Substitutions in a minibinder against a Gordonia NIPSNAP domain-containing protein

The target is a NIPSNAP domain-containing protein from Gordonia, possibly one domain of a longer chain. The site spans several strands, neighbouring helical residues and loops, including the N-terminal segment.

Target sequence: MAKASWHRQVDTCRGFEVDAGLAGVIEACWDRGWTTRYSCQGGAMWGTPGPRLAYIMFADRESLTSFIDVVTQRLSRDVLAVDEACEAVVRFEPSLIPEIERVLSHPG

Starting binder, 69 residues with three helices: QHPHYSGEDILPVVMILAKAKSKKEAKEKTNKVIKEIESKKPDDEEDKRNKRKEIRVIKEMLKDYLKRN

A model of the two together, with the target as the first chain:
Amino acid sequence: MAKASWHRQVDTCRGFEVDAGLAGVIEACWDRGWTTRYSCQGGAMWGTPGPRLAYIMFADRESLTSFIDVVTQRLSRDVLAVDEACEAVVRFEPSLIPEIERVLSHPG
Amino acid sequence: QHPHYSGEDILPVVMILAKAKSKKEAKEKTNKVIKEIESKKPDDEEDKRNKRKEIRVIKEMLKDYLKRN
């Protein structure tokens, strides 16, 4: 039953479903005025489908840049991987999701 | 409101749509991913439902991409 938590979707304040583990981060992004397009909370174990890393694709590079700037005020830049093919995709370890949410939820 | 799609197994399509230079390319590559998912035997009934759900999400992602481009 370990796979069920992966696919668990929660409704968000804007009515779009998001992976339960990432919903707090996504809503915090929206609260800051950043527009997101795609995401996954990651955490795939060996032998299961899905990505190991969490990711967010923003609708534009400005939102991605702002996300990076805010998160790296508290976390090392090295914890965020940005794809070179980049239409504003950032990747990070799933274990960082709670800390990223805390950083993004800070008054700012 | 901007649509947002989230889920397991959508990353290959995310990258396809991020890199596509034309609607034709987006359709062809995304449909290939759908066919690959459909070709795999499900592990159990839950996996079968999850794969159907992911295919539905991928189709919506493609549809949204085609509308905005």

All structures and all effects on binding described here are computed predictions, not laboratory measurements. Each mutant is made from the best binder so far, called the baseline, and compared with it. Substituted residues always belong to the binder.

With lysine in place of Tyr5 and arginine in place of Leu11, the binder is far less likely to bind, by the model. Tyr5 pairs its backbone with target Arg37 and Ser39 and rests against Tyr38, while Leu11 in the first helix meets target Tyr55. The mutant has no reliable placement. Charged side chains may suit these aromatic surfaces poorly, but neither substitution is tested alone.

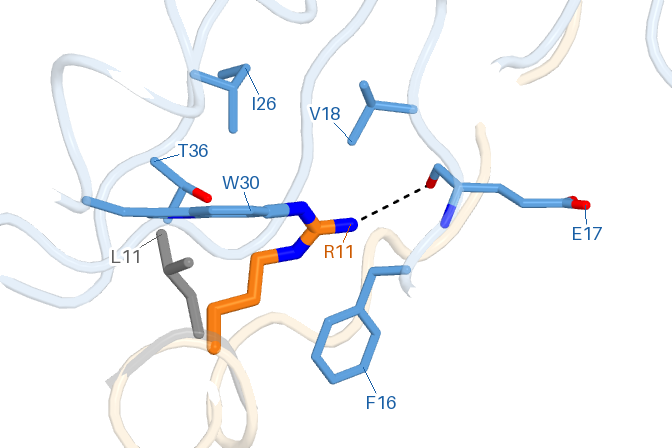
Arginine (orange) in place of Leu11 (gray), with the old binder overlaid on the new pose and target residues including Phe16, Ile26 and Trp30 in blue. In every panel, a dashed line is a polar contact in that particular model; the text follows the consensus of the predictions, so the two can differ.

Leucine in place of His2, leucine in place of Ile10 and valine in place of Asn50 make the modelled interface deteriorate sharply. In the baseline, His2 touches target Thr35, Ile10 grazes target Ser39 and Tyr55, and Asn50 meets target His7. The model cannot place the mutant with confidence, so its contacts offer no explanation.

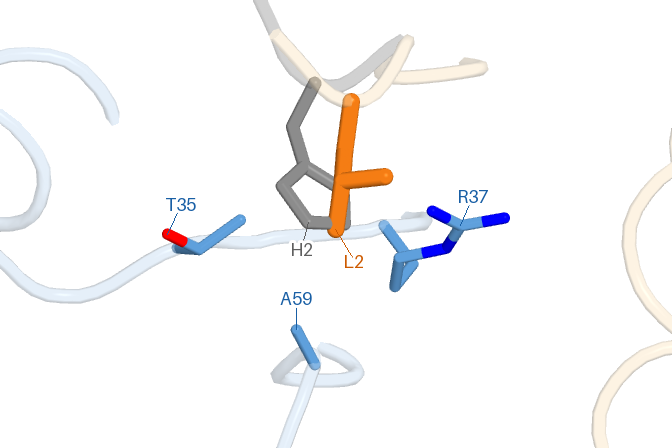
Leucine in place of His2, with target Thr35, Arg37 and Ala59.

Leucine in place of Ile10, alone, leaves the binder less likely to bind, by the model. Again no dependable pose emerges, so this substitution may account for part of the preceding loss. Since Ile10 hardly reaches the target, the altered branching could be acting on the binder's own packing.

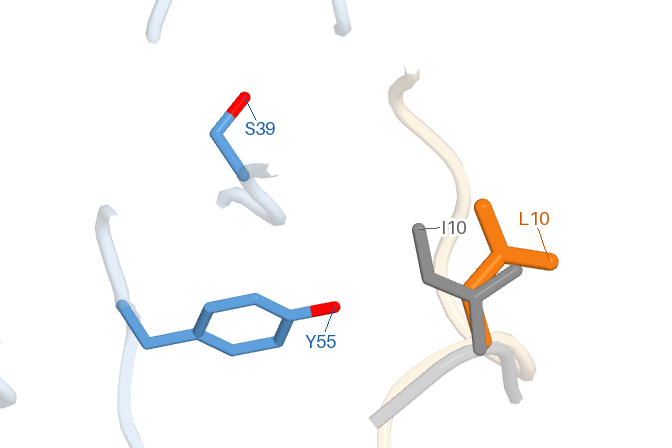
Leucine in place of Ile10, with target Ser39 and Tyr55.

Proline in place of Glu8 leaves the modelled interface about as good as before. This residue, just ahead of the first helix, moves from target Trp6 and His7 to Ser5 and Trp6. Binder Ser6 loses contacts with target Val18, Asp19 and Ser39, while binder Asp47 settles against target Lys3. The starting design remains the baseline.

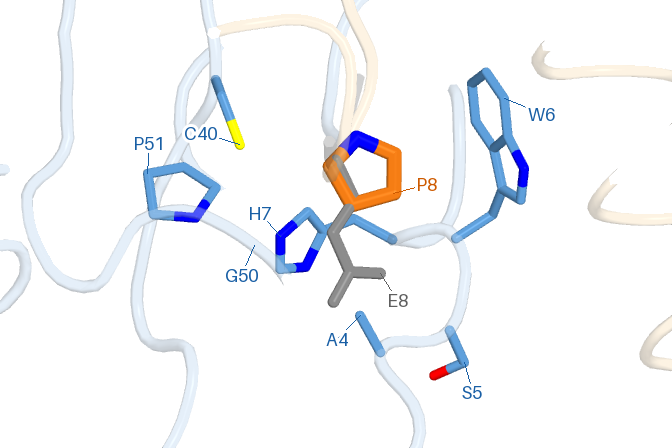
Proline in place of Glu8, with target residues including Ser5, Trp6 and His7.

With valine in place of Lys40, the modelled interface improves. The lysine, in the loop after the second helix, has no steady partner, whereas valine lies against target Trp6, plausibly giving the indole ring a compact nonpolar neighbour. The binder shifts: its Gly7 backbone hydrogen-bonds to target Tyr55, its Glu8 reaches target Cys40 and its Ile10 meets target Tyr38, although some contacts near its N-terminus lapse. This mutant becomes the baseline.

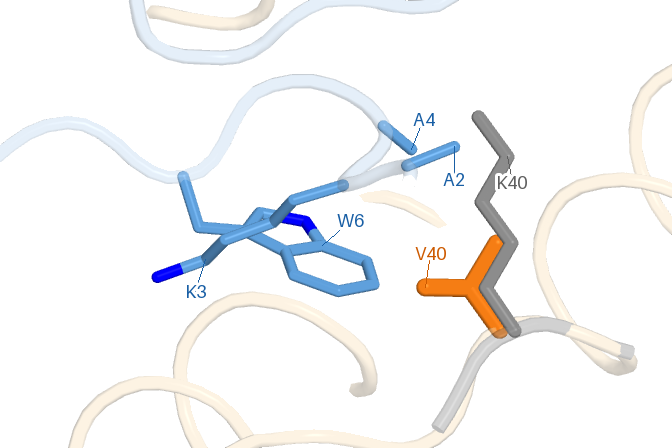
Valine in place of Lys40, with the old binder overlaid on the new pose and target Ala2, Lys3, Ala4 and Trp6.

Serine in place of His4 makes the binder much less likely to bind, by the model. The histidine, in the N-terminal loop, sits among target Phe16, Ile26, Trp30, Arg37 and Tyr38 and hydrogen-bonds to Thr36 and Ser39. Serine only brushes target Arg37 and Tyr38, and binder Ser6 also loses contacts. Serine is probably too short to fill this pocket.

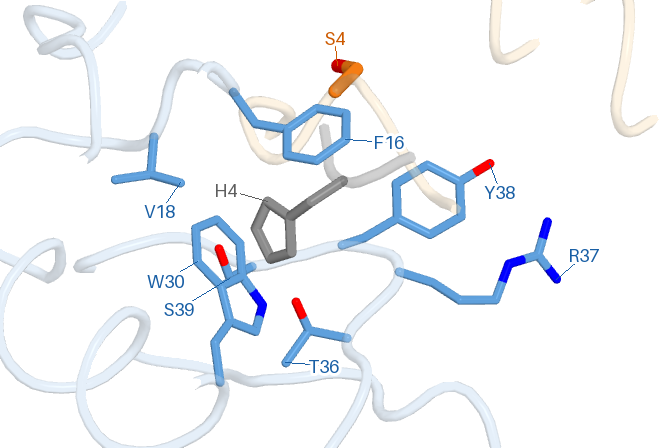
Serine in place of His4, with target residues including Phe16, Trp30, Thr36 and Ser39.

A mutant with valine in place of Ile10 and tryptophan in place of Asp47 is about as likely to bind as the baseline, by the model, and is not kept. Valine preserves the contact with target Tyr38. The tryptophan, in the third helix, touches target His7 as well as Trp6, but the broader contact brings the pair no net benefit.

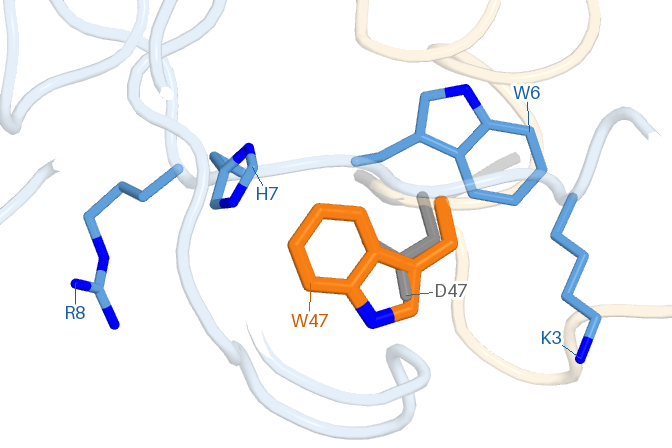
Tryptophan in place of Asp47, with target Lys3, Trp6, His7 and Arg8.

Phenylalanine in place of Ile37 causes a large deterioration of the modelled interface. The isoleucine, in the second helix, skims target Trp6, and the ring finds no steady partner. Hydrogen bonds from binder Ser6 to target Ser39 and from binder Gly7 to target Tyr55 disappear, suggesting that the added bulk disturbs how the binder sits.

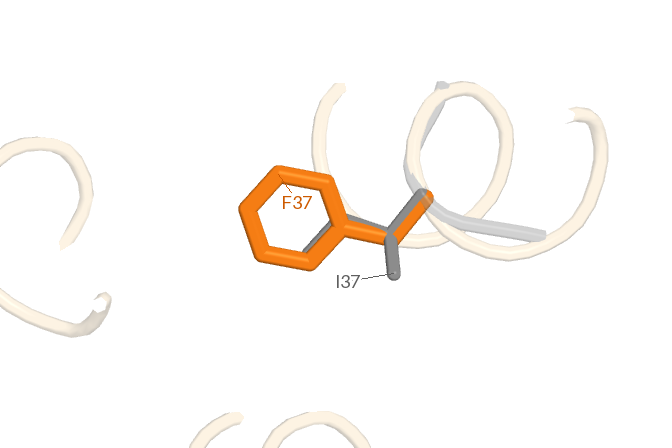
Phenylalanine in place of Ile37, with the old binder overlaid on the new pose and no target residue near enough to draw.

With isoleucine in place of His4, the modelled interface deteriorates severely. Isoleucine still reaches target Phe16 and Trp30, but its side chain cannot hydrogen-bond to Thr36 or Ser39. Taken with the serine mutant, this suggests that the pocket needs both the bulk and the polar nitrogens of the imidazole ring.

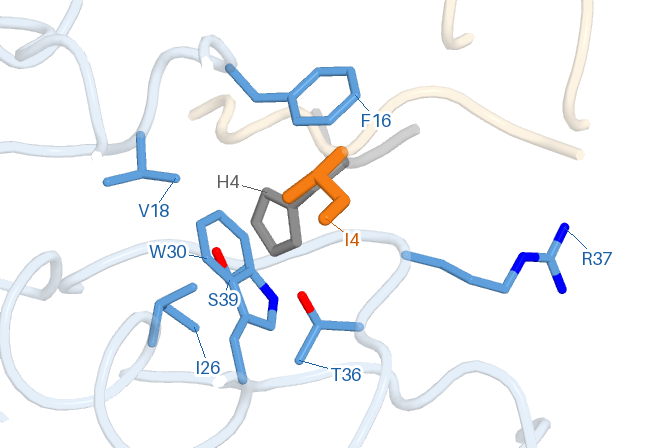
Isoleucine in place of His4, with target residues including Phe16, Ile26, Trp30 and Thr36.

Leucine in place of Ile10 together with alanine in place of Val14 makes the binder more likely to bind, by the model. Both positions still touch target Tyr38, position 14 keeps target Met57, and binder Leu11 gains a backbone hydrogen bond with target Tyr55. The positions lie one helical turn apart, so alanine may make room for a leucine that was unfavourable earlier. However, Val40 is also present now, and neither substitution is isolated on this baseline. Both are carried forward.

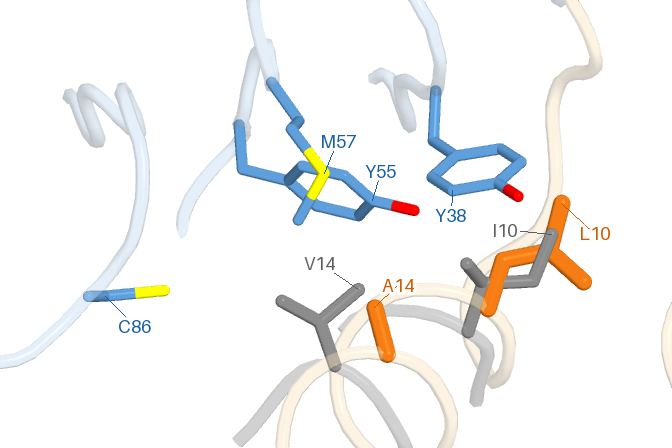
Alanine in place of Val14 and leucine in place of Ile10, with target Tyr38, Tyr55, Met57 and Cys86.

Proline in place of Glu8, on this baseline, makes the modelled interface deteriorate greatly. The residue leaves target Cys40 for Ala4, Ser5 and Trp6, and the binder shifts. Its Val40 parts from target Trp6, its Leu10 from target Tyr38 and its Gly7 from target Tyr55. A rigid backbone that the starting pose tolerated appears to conflict with the newer arrangement.

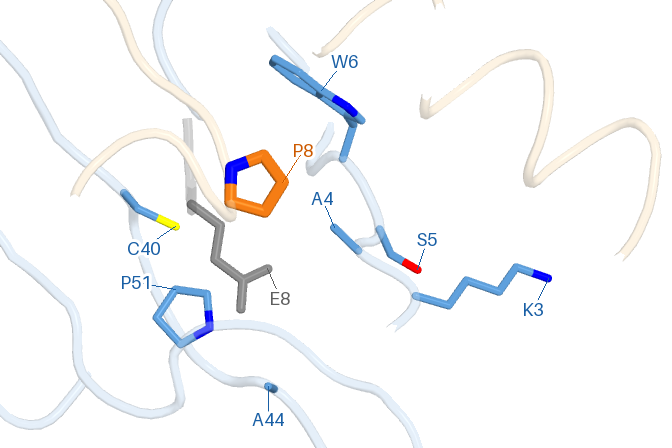
Proline in place of Glu8, with target residues including Ala4, Ser5, Trp6 and Cys40.

Combining proline in place of Glu8, alanine in place of Pro42 and serine in place of Asp47 gives a mutant that is less likely to bind, by the model. Position 8 again trades target Cys40 for Ala4 and Trp6, while binder positions 40, 42 and 47 all lose touch with that tryptophan. The first helix also loses contacts with target Tyr38 and Met57, which a new hydrogen bond from binder Glu46 to target Ser5 apparently does not offset.

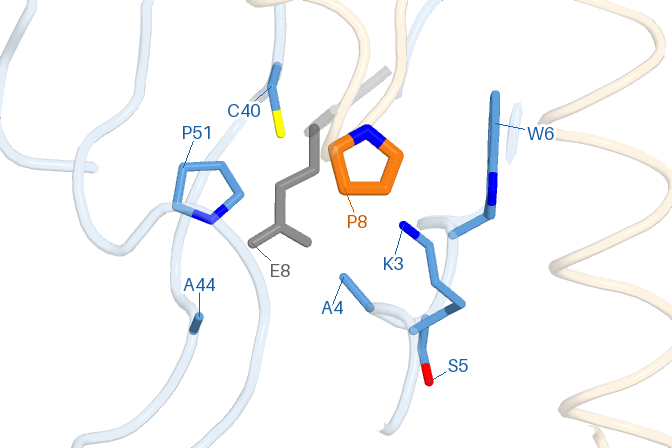
Proline in place of Glu8 in the triple mutant, with target residues including Ala4, Trp6 and Cys40.

The modelled interface holds steady with proline in place of Asp9. A salt bridge to target Lys3 and a contact with target Trp46 vanish without replacement, so they seem dispensable, and proline is often tolerated at the start of a helix. The baseline keeps Asp9.

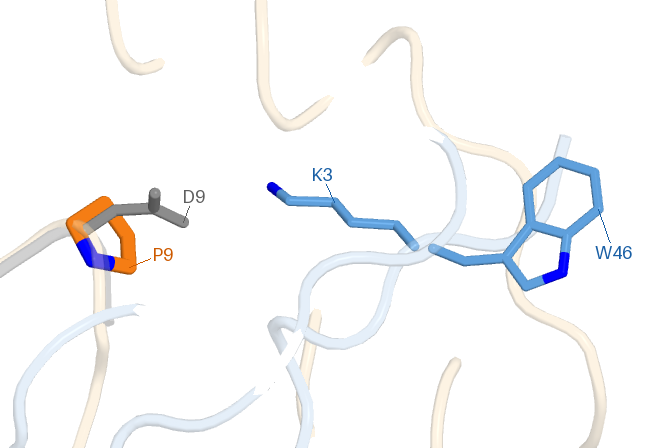
Proline in place of Asp9, with target Lys3 and Trp46.

Isoleucine in place of Glu8 leaves the binder far less likely to bind, by the model. The glutamate lies against target Cys40, whereas the mutant has no trustworthy pose. A side chain that branches next to the backbone may fit this loop poorly.

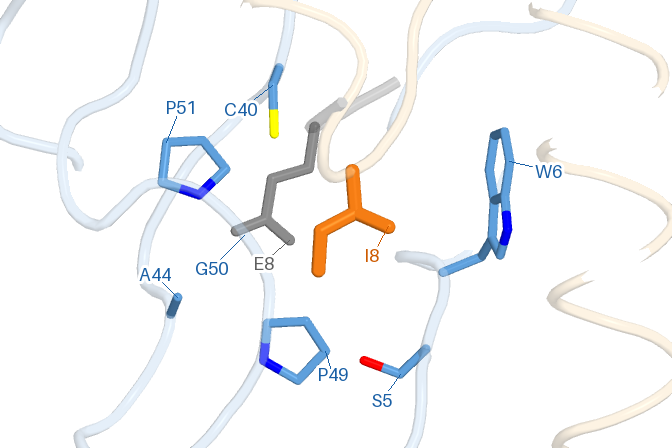
Isoleucine in place of Glu8, with target residues including Ser5, Trp6 and Cys40.

With tryptophan in place of Asn50 and phenylalanine in place of Glu54, the modelled interface deteriorates steeply. Both original residues face target Trp6 from the third helix, Asn50 touching it and Glu54 hydrogen-bonding to it. The mutant cannot be placed reliably. Crowding by the large rings or loss of the hydrogen-bond acceptor could be responsible.

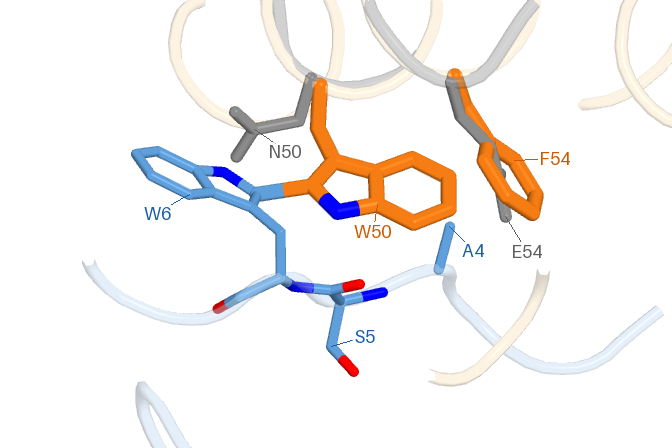
Tryptophan in place of Asn50 and phenylalanine in place of Glu54, with the old binder overlaid on the new pose and target Ala4, Ser5 and Trp6.

Leucine in place of His2, glutamate in place of Lys41 and valine in place of Asn50 improve the modelled interface, and all three enter the baseline. Leu2 adds target Arg37 to the existing Thr35 contact, Val50 adds target Gln9 to Trp6, and position 41 has no steady partner before or after. Wider nonpolar contact may help, though the credit cannot be divided. Leu2, Leu10 and Val50 fared very poorly together in the starting design, so their value appears to depend on the surrounding sequence.

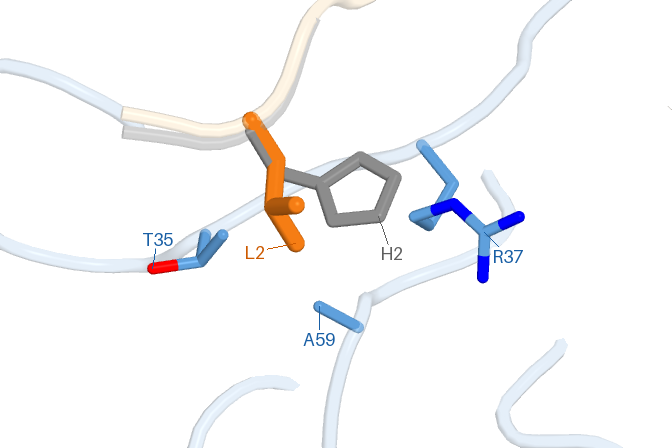
Leucine in place of His2, beside target Thr35, Arg37 and Ala59.

Given isoleucine in place of Gly7, the binder is less likely to bind, by the model. The backbone hydrogen bonds to target Ser39 and Tyr55 survive, but binder Leu2 loses target Thr35 and binder Val50 loses target Gln9, amid other small exchanges. The local contacts do not explain the result, although the loop may need glycine's flexibility.

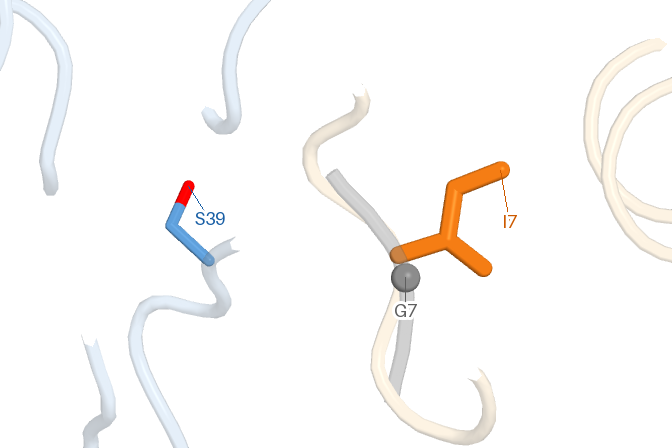
Isoleucine in place of Gly7, with target Ser39.

Histidine in place of Met15 and tryptophan in place of Met61 bring a large deterioration in the modelled interface. Met15 lies against target Cys86 and Glu87; histidine keeps Cys86, reaches Ala85 and hydrogen-bonds to Asp83. Position 61 stays on target Tyr38. Binder Leu11 loses its hydrogen bond with target Tyr55, and binder Ala14 leaves target Met57, so either substitution may unseat the first helix.

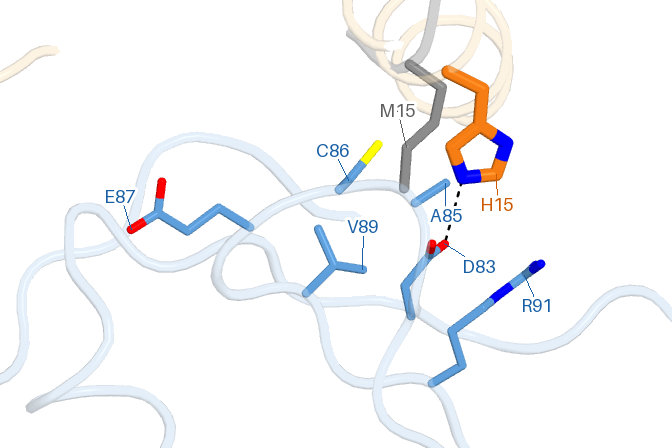
Histidine in place of Met15, with target residues including Asp83, Ala85, Cys86 and Glu87.

With phenylalanine in place of Leu2, histidine in place of Glu8 and glutamine in place of Glu36, the binder is about as likely to bind as before, by the model. Position 2 keeps target Thr35 and swaps Arg37 for Ala59. Position 8 exchanges hydrogen bonds with target Ser5 for bonds to the backbone of Gly50 and Pro51, and position 36 moves from target Met1 to Pro49. The exchanges seem to balance, and the baseline stands.

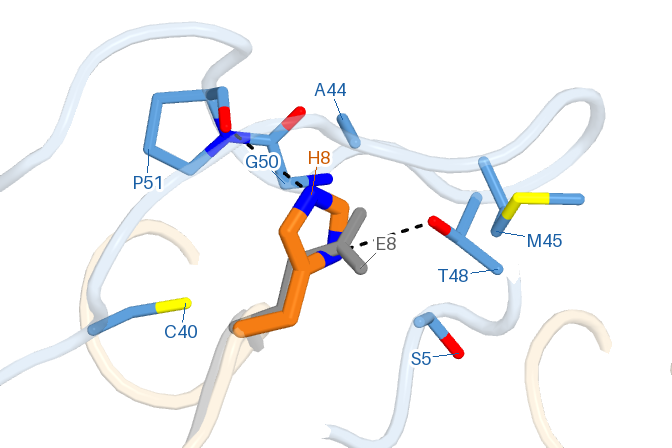
Histidine in place of Glu8, with target residues including Ser5, Cys40, Gly50 and Pro51.

The best design carries Leu2, Leu10, Ala14, Val40, Glu41 and Val50. By the model, it is far more likely to bind than the starting design, and its interface is predicted with confidence.

Final sequence: QLPHYSGEDLLPVAMILAKAKSKKEAKEKTNKVIKEIESVEPDDEEDKRVKRKEIRVIKEMLKDYLKRN

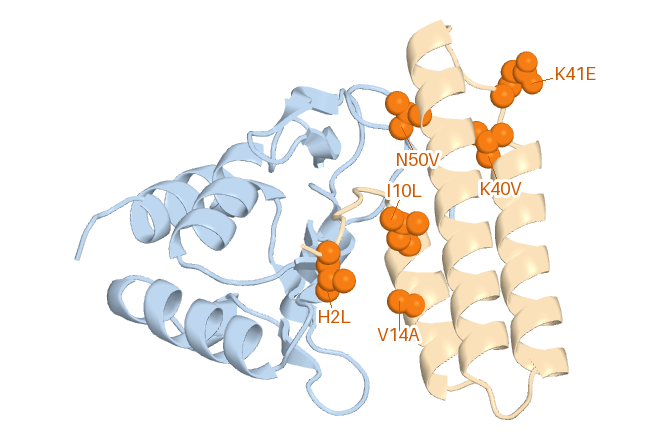
The final complex, with the target pale blue, the binder pale orange and side chains that differ from the start as orange spheres.

The predictions favor a binder whose N-terminal loop pairs with target Arg37 and Ser39 through the backbone of Tyr5 and Gly7, with its His4 filling the pocket beside target Ile26 and Trp30 and hydrogen-bonding to Thr36 and Ser39. They favor nonpolar binder residues, namely Leu10, Leu11, a small Ala14, Met15 and Met61, over target Tyr38, Tyr55, Met57 and Cys86. Around target Trp6, the preferred binder offers compact valines at 40 and 50 and a hydrogen bond from Glu54, while its Arg49 and Lys53 form salt bridges with target Glu17. Binder positions 2 and 9 appear more permissive. The predictions disfavor serine or isoleucine at 4, isoleucine at 7 or 8, proline at 8 in the later pose and phenylalanine at 37. They also disfavor, as tested in pairs, positive charges at 5 and 11, large rings at 50 and 54, and histidine at 15 with tryptophan at 61.